Researcher: What surface of the target does this binder cover?

Modeller: The target is a polyketide cyclase, and the 90-residue helical minibinder covers a patch of loops, strands and helices with both hydrophobic and charged side chains. Every verdict on binding here comes from a calculation, as does every structure, and nothing is measured.

Researcher: The target sequence is MKSTHVSQVIAAPASRVYDFAANPDNLPRWAAGLAQAEVRRDGEDLVAASPMGDVRVRFAPPNDFGVLDHDVTLPSGEVVNNPLRVLDHPDGAEVVFTVRQLAASDDDFARDCAAVARDLEALRELVEG

The starting binder is MSKEEVDRRVAEILELLLRRRRGLLEAMGQVPNEADVVEAFYEMLQGNFFLAALPSFFREEFPELPAEEVHEAISGFMALLERVYREARQ

What does Glu43Asn/Phe49Thr/Phe57Tyr do to the binder?

Modeller: Predicted affinity decreases. On helix 3, Phe49 lies against target Leu34, Val57, His70 and Val72, whereas threonine meets Leu74 in a shifted pose. Asn43 leaves target Gln36, and Tyr57 keeps target Met52. The lost hydrophobic bulk is a plausible cause.

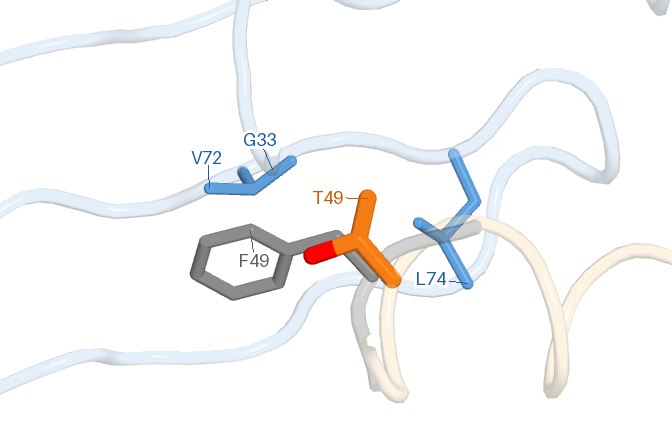
Phe49Thr near target Gly33, Val72 and Leu74, with the old binder overlaid on the new pose (old side chain gray, new orange, target blue). Each close-up shows one of several predicted models, with close polar atoms joined by dashes; a bond that most other predictions lack is treated as absent in the text.

Researcher: And Asn48Arg/Leu51Gln/Ala52Leu, on helix 3?

Modeller: This mutant is superior by the score and becomes the running best. Asn48 touched target Val116; arginine instead reaches target Phe97, hydrogen-bonds to Asn82 and forms a salt bridge with Asp112. Leu52 adds hydrophobic contact with target Val72, while Gln51 lets go of target Arg111. Their contributions cannot be separated.

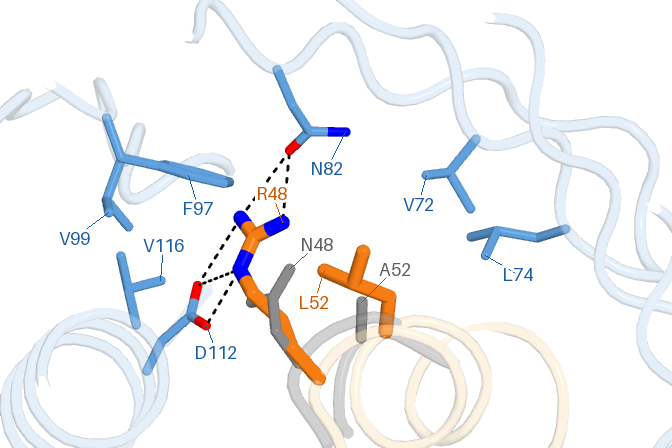
Asn48Arg and Ala52Leu with target Val72, Asn82, Phe97 and Asp112.

Researcher: What about Arg21Lys/Glu43Gly?

Modeller: Predicted affinity is about unchanged, so neither is kept. On helix 1, lysine reproduces arginine's contact with target Pro51 and its hydrogen bond to the Gln36 backbone. On helix 2, Gly43 only grazes target Gln36, suggesting that glutamate's contact there matters little.

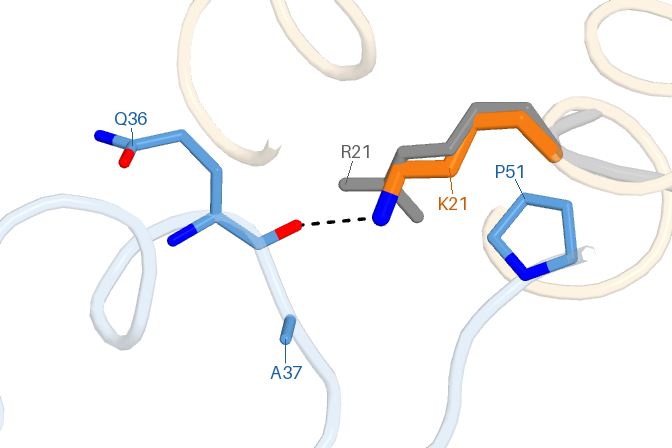
Arg21Lys with target Gln36, Ala37 and Pro51.

Researcher: Arg20Asn/Met44Trp/Phe57Ser?

Modeller: A large predicted loss, with no reliable placement of the binder. The original residues cover the target loop at Ser50, Pro51 and Met52. Tryptophan may crowd that loop while the shorter side chains uncover it, but this is conjecture.

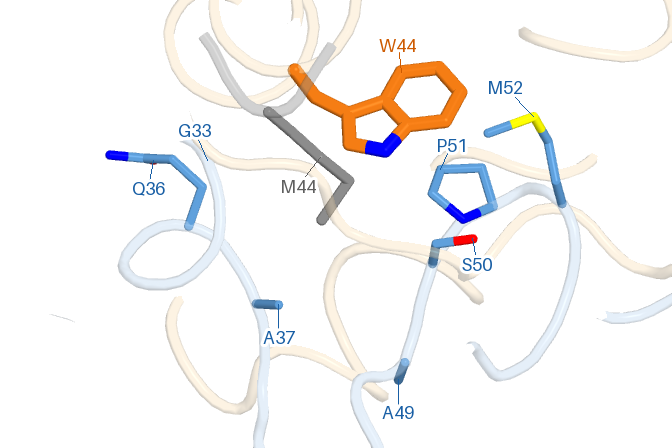
Met44Trp overlaid on the earlier pose, near target Gln36, Ala37, Ser50 and Pro51.

Researcher: How does Gly47Lys/His71Phe fare?

Modeller: It is strongly disfavored by the calculation. In the running best, His71 on helix 4 hydrogen-bonds to target Asp108; phenylalanine cannot, and rests on target Ala103 and Ala104. Lys47 presses on target Ala32 and Gly33, where the binder's loop may need glycine's small size.

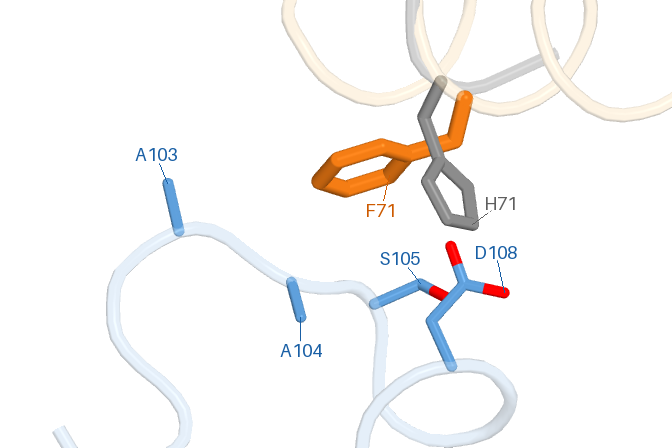
His71Phe with target Ala103, Ala104, Ser105 and Asp108.

Researcher: Arg20Gln/Leu24Val/Arg59Met?

Modeller: Predicted affinity decreases sharply. Helix 1 loses Arg20's hydrogen bond to the target Pro51 backbone and Leu24's packing against target Ala49, Ser50 and Pro51. Helix 3 loses Arg59's salt bridge with target Glu78. No replacement holds a contact, perhaps because all are shorter.

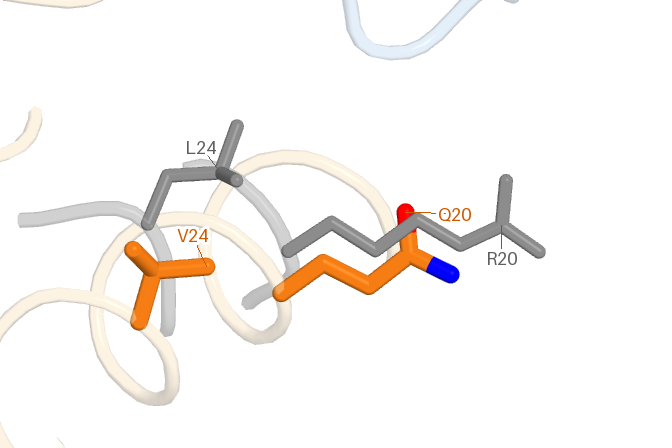
Leu24Val and Arg20Gln, with the old binder overlaid on the new pose and no target residue near enough to draw.

Researcher: What happens with Leu54Lys/His71Phe?

Modeller: It is expected to reduce affinity greatly, and no trustworthy pose emerges. Leu54 on helix 3 lay against target Met52, a poor partner for a charge. His71Phe now features in two large losses, though never alone.

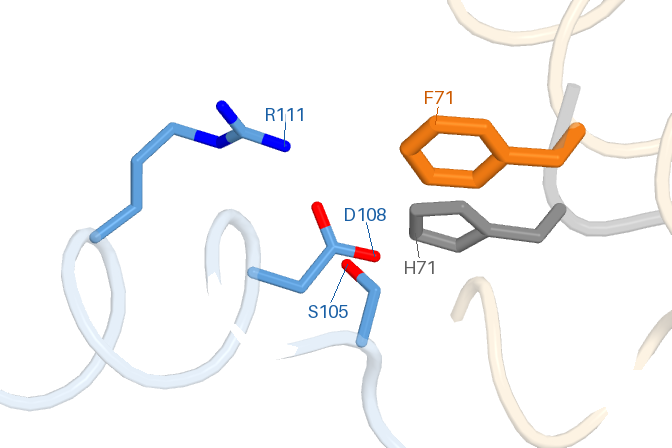
His71Phe overlaid on the earlier pose, near target Ser105, Asp108 and Arg111.

Researcher: Arg20Tyr/Glu60His?

Modeller: This mutant is inferior by the score. Tyr20 still touches target Pro51 but lacks arginine's hydrogen bond to its backbone, which may explain the loss. Position 60 on helix 3 only brushes target Ser76 either way.

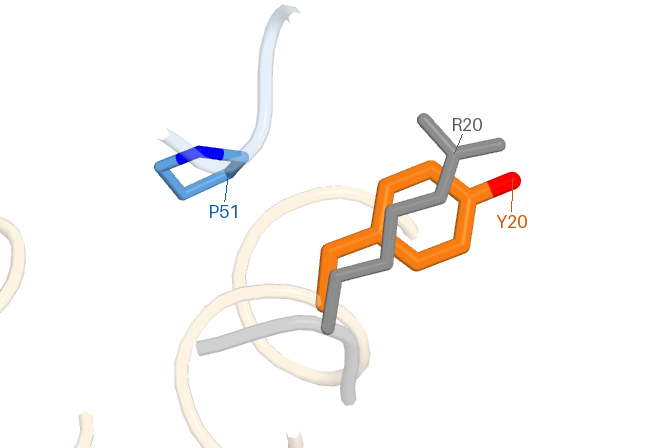
Arg20Tyr beside target Pro51.

Researcher: And Arg20Val/Leu24Trp/Arg59Asn?

Modeller: The predicted loss is large. Val20 touches target Pro51 without the hydrogen bond, and Asn59 drops the salt bridge. Trp24 meets target Glu38 instead of Ala49 through Pro51, possibly because it is too bulky for leucine's place.

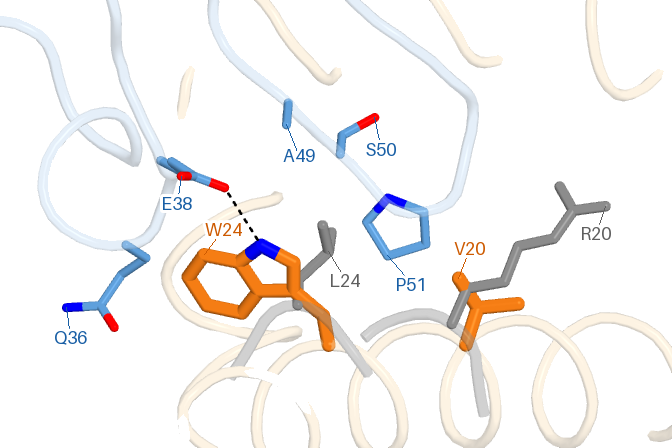
Leu24Trp and Arg20Val with target Glu38, Ala49, Ser50 and Pro51.

Researcher: What of Arg48Asn/Phe49Thr?

Modeller: It is far inferior by the score. Asn48 trades the salt bridge with target Asp112 for a backbone hydrogen bond. Small, polar Thr49 abandons target Leu34, Val57 and Val72 for Leu74 and the Gly33 backbone. The pose shifts again, suggesting that position 49 helps seat the binder.

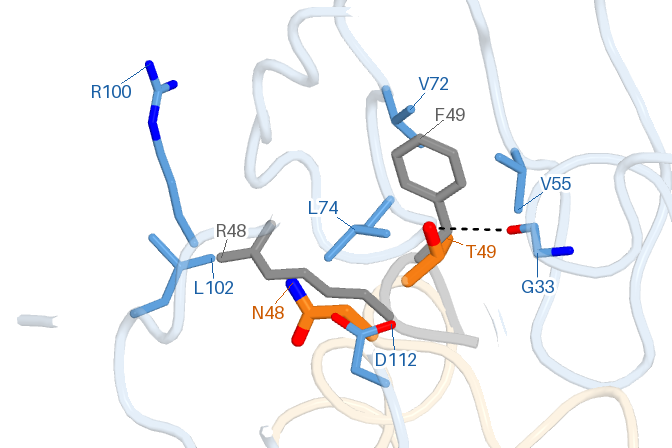
Phe49Thr and Arg48Asn near target Gly33, Leu74 and Asp112, with the old binder overlaid on the new pose.

Researcher: Leu52Phe/Glu60Gly?

Modeller: The calculation disfavors it. The larger Phe52 moves from target Val72 to Leu74 and Val80, and binder Leu54 loses target Met52. Gly60 makes no lasting contact and might also loosen helix 3.

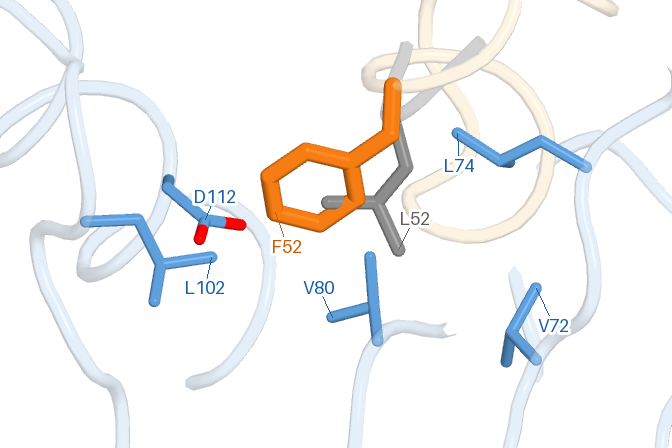
Leu52Phe with target Val72, Leu74 and Val80.

Researcher: Glu43Asn/Arg59Asn?

Modeller: It is level by the score, and the running best stays. Asn43 retains contact with target Gln36. Asn59 gives up the salt bridge to target Glu78, so that pairing appears dispensable.

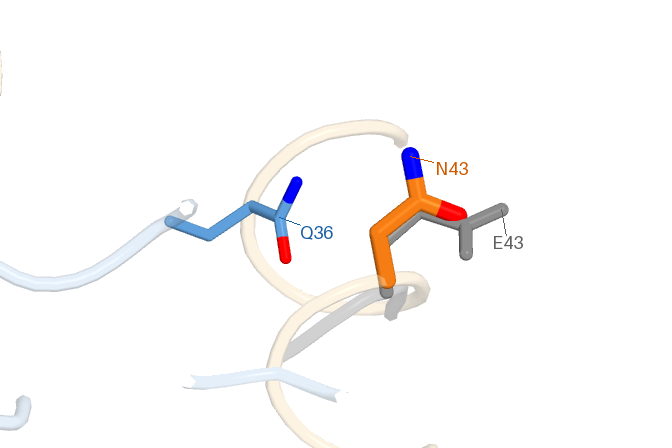
Glu43Asn beside target Gln36.

Researcher: And Glu43Asn/Met78Tyr?

Modeller: Predicted affinity increases, and both mutations carry forward. Met78 on helix 4 had no stable contact in the running best, while tyrosine reaches target Arg111; aromatic rings often pack well against arginine. Asn43 stays on target Gln36. The new contact could explain the gain, though neither mutation appears alone.

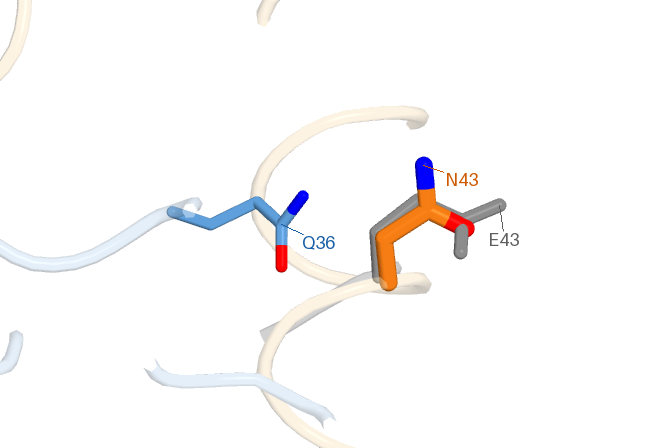
Glu43Asn with target Gln36.

Researcher: How about Arg21Met/Pro55Arg?

Modeller: A predicted gain, giving a new running best. Pro55 scarcely reached target Asp108, whereas arginine lies against it and forms a salt bridge with target Asp112. Removing proline may also steady helix 3. Met21 keeps target Pro51 but loses the hydrogen bond to the Gln36 backbone. Either mutation could contribute.

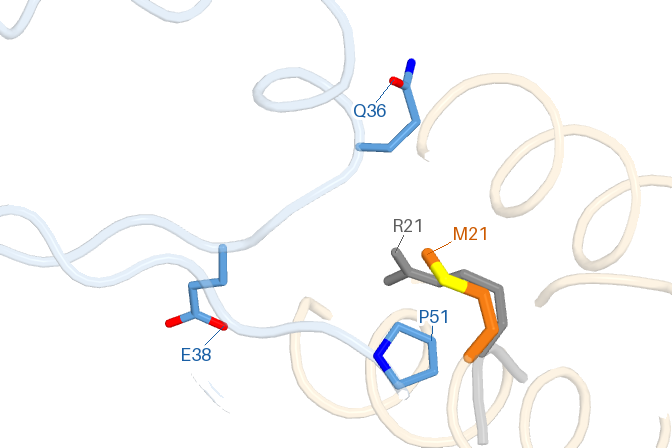
Arg21Met with target Gln36, Glu38 and Pro51.

Researcher: Asn43Leu/Arg48Tyr/Glu60His?

Modeller: The calculation has no clear preference, so none is kept. Tyr48 loses the salt bridge but still hydrogen-bonds to target Asn82 and adds packing on Phe97, Val99 and Val116, perhaps an even trade. Leu43 keeps target Gln36, while His60 only skims target Ser76.

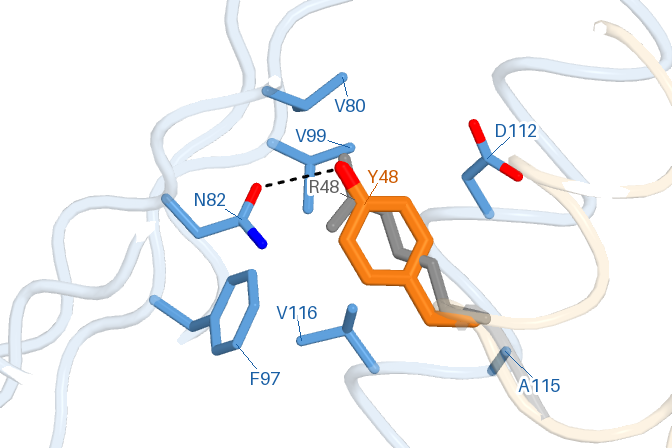
Arg48Tyr with target Asn82, Phe97, Val99, Asp112 and Val116.

Researcher: Arg48Leu/Tyr78Phe?

Modeller: Predicted affinity holds steady, and the running best stands. Leu48 exchanges arginine's polar bonds for hydrophobic contact with target Phe97 and Val116. Phe78 still meets target Arg111, so tyrosine's hydroxyl seems unnecessary.

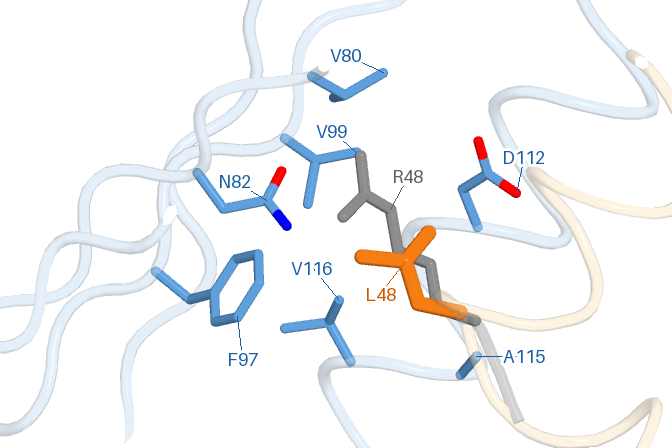
Arg48Leu with target Phe97, Asp112 and Val116.

Researcher: What does Arg48Gly/Phe49Ile/Arg59Glu do?

Modeller: It is about equal by the score and is not adopted. Ile49 stays hydrophobic, keeping target Val72 and swapping Leu34 and Val57 for Val55. Yet Gly48 loses arginine's bonds, and Glu59 puts a like charge near target Glu78. The contacts do not explain this tolerance.

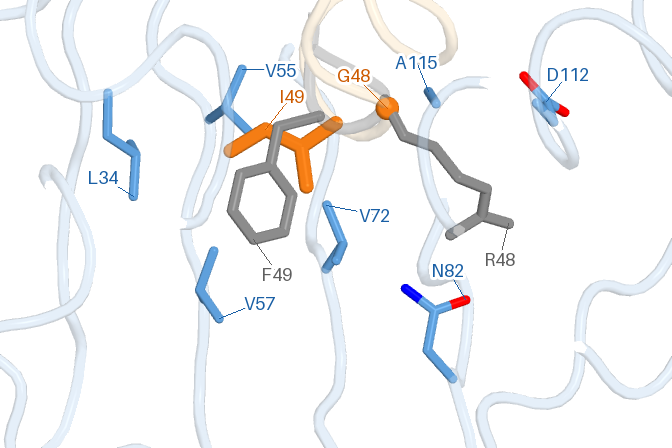
Phe49Ile and Arg48Gly with target Val55, Val72, Asp112 and Ala115.

Researcher: Leu24Ile/Gln51Arg?

Modeller: No appreciable change is predicted, and neither is kept. Ile24 holds target Ser50 and Pro51 but loses Ala49. Arg51 gains salt bridges with target Asp108 and Asp112, possibly offset by repulsion from target Arg111, which also loses contact with binder Tyr78.

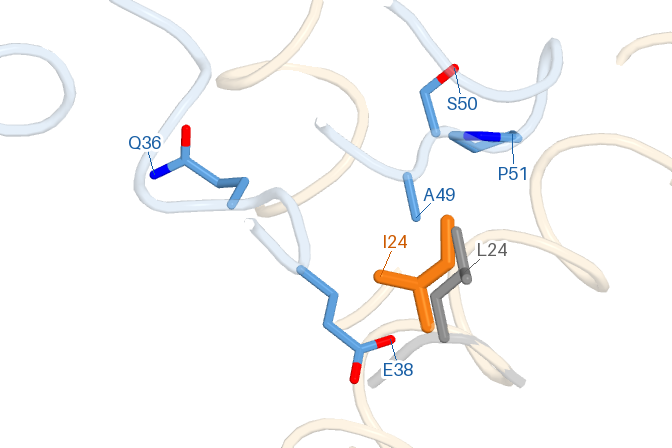
Leu24Ile with target Ala49, Ser50 and Pro51.

Researcher: Which design is best overall?

Modeller: The one carrying Arg21Met/Glu43Asn/Asn48Arg/Leu51Gln/Ala52Leu/Pro55Arg/Met78Tyr. It is far superior to the start by the score, with a confidently predicted interface.

Its sequence is MSKEEVDRRVAEILELLLRRMRGLLEAMGQVPNEADVVEAFYNMLQGRFFQLALRSFFREEFPELPAEEVHEAISGFYALLERVYREARQ

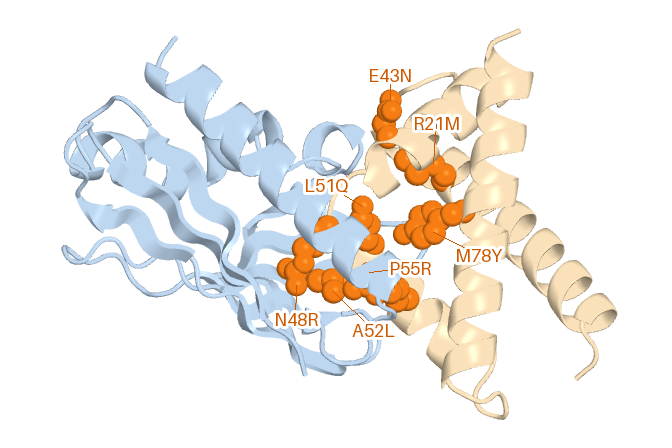
The final complex, target pale blue and binder pale orange, with side chains that differ from the start as orange spheres.

Researcher: So what does this target want from a binder?

Modeller: The mutations come in groups, so the lessons are inferences. The predictions favor enclosing target Pro51 and Met52 with binder Arg20, leucine or isoleucine at 24, and hydrophobic Met44, Leu54 and Phe57. They favor phenylalanine or isoleucine at binder position 49, beside the unvaried Phe50, and leucine at 52, against the target's hydrophobic strands. Along the target helix bearing Asp108, Arg111 and Asp112, they favor binder Arg55 and an aromatic ring at 78, with His71 retained nearby. Binder positions 43 and 59 are permissive, as is 48 in designs with Arg55.

The predictions disfavor mutants that replace Arg20 or that carry valine or tryptophan at 24, tryptophan at 44, threonine at 49, lysine at 47 or 54, or phenylalanine at 52 or 71. Extra salt bridges do not always bring a predicted gain.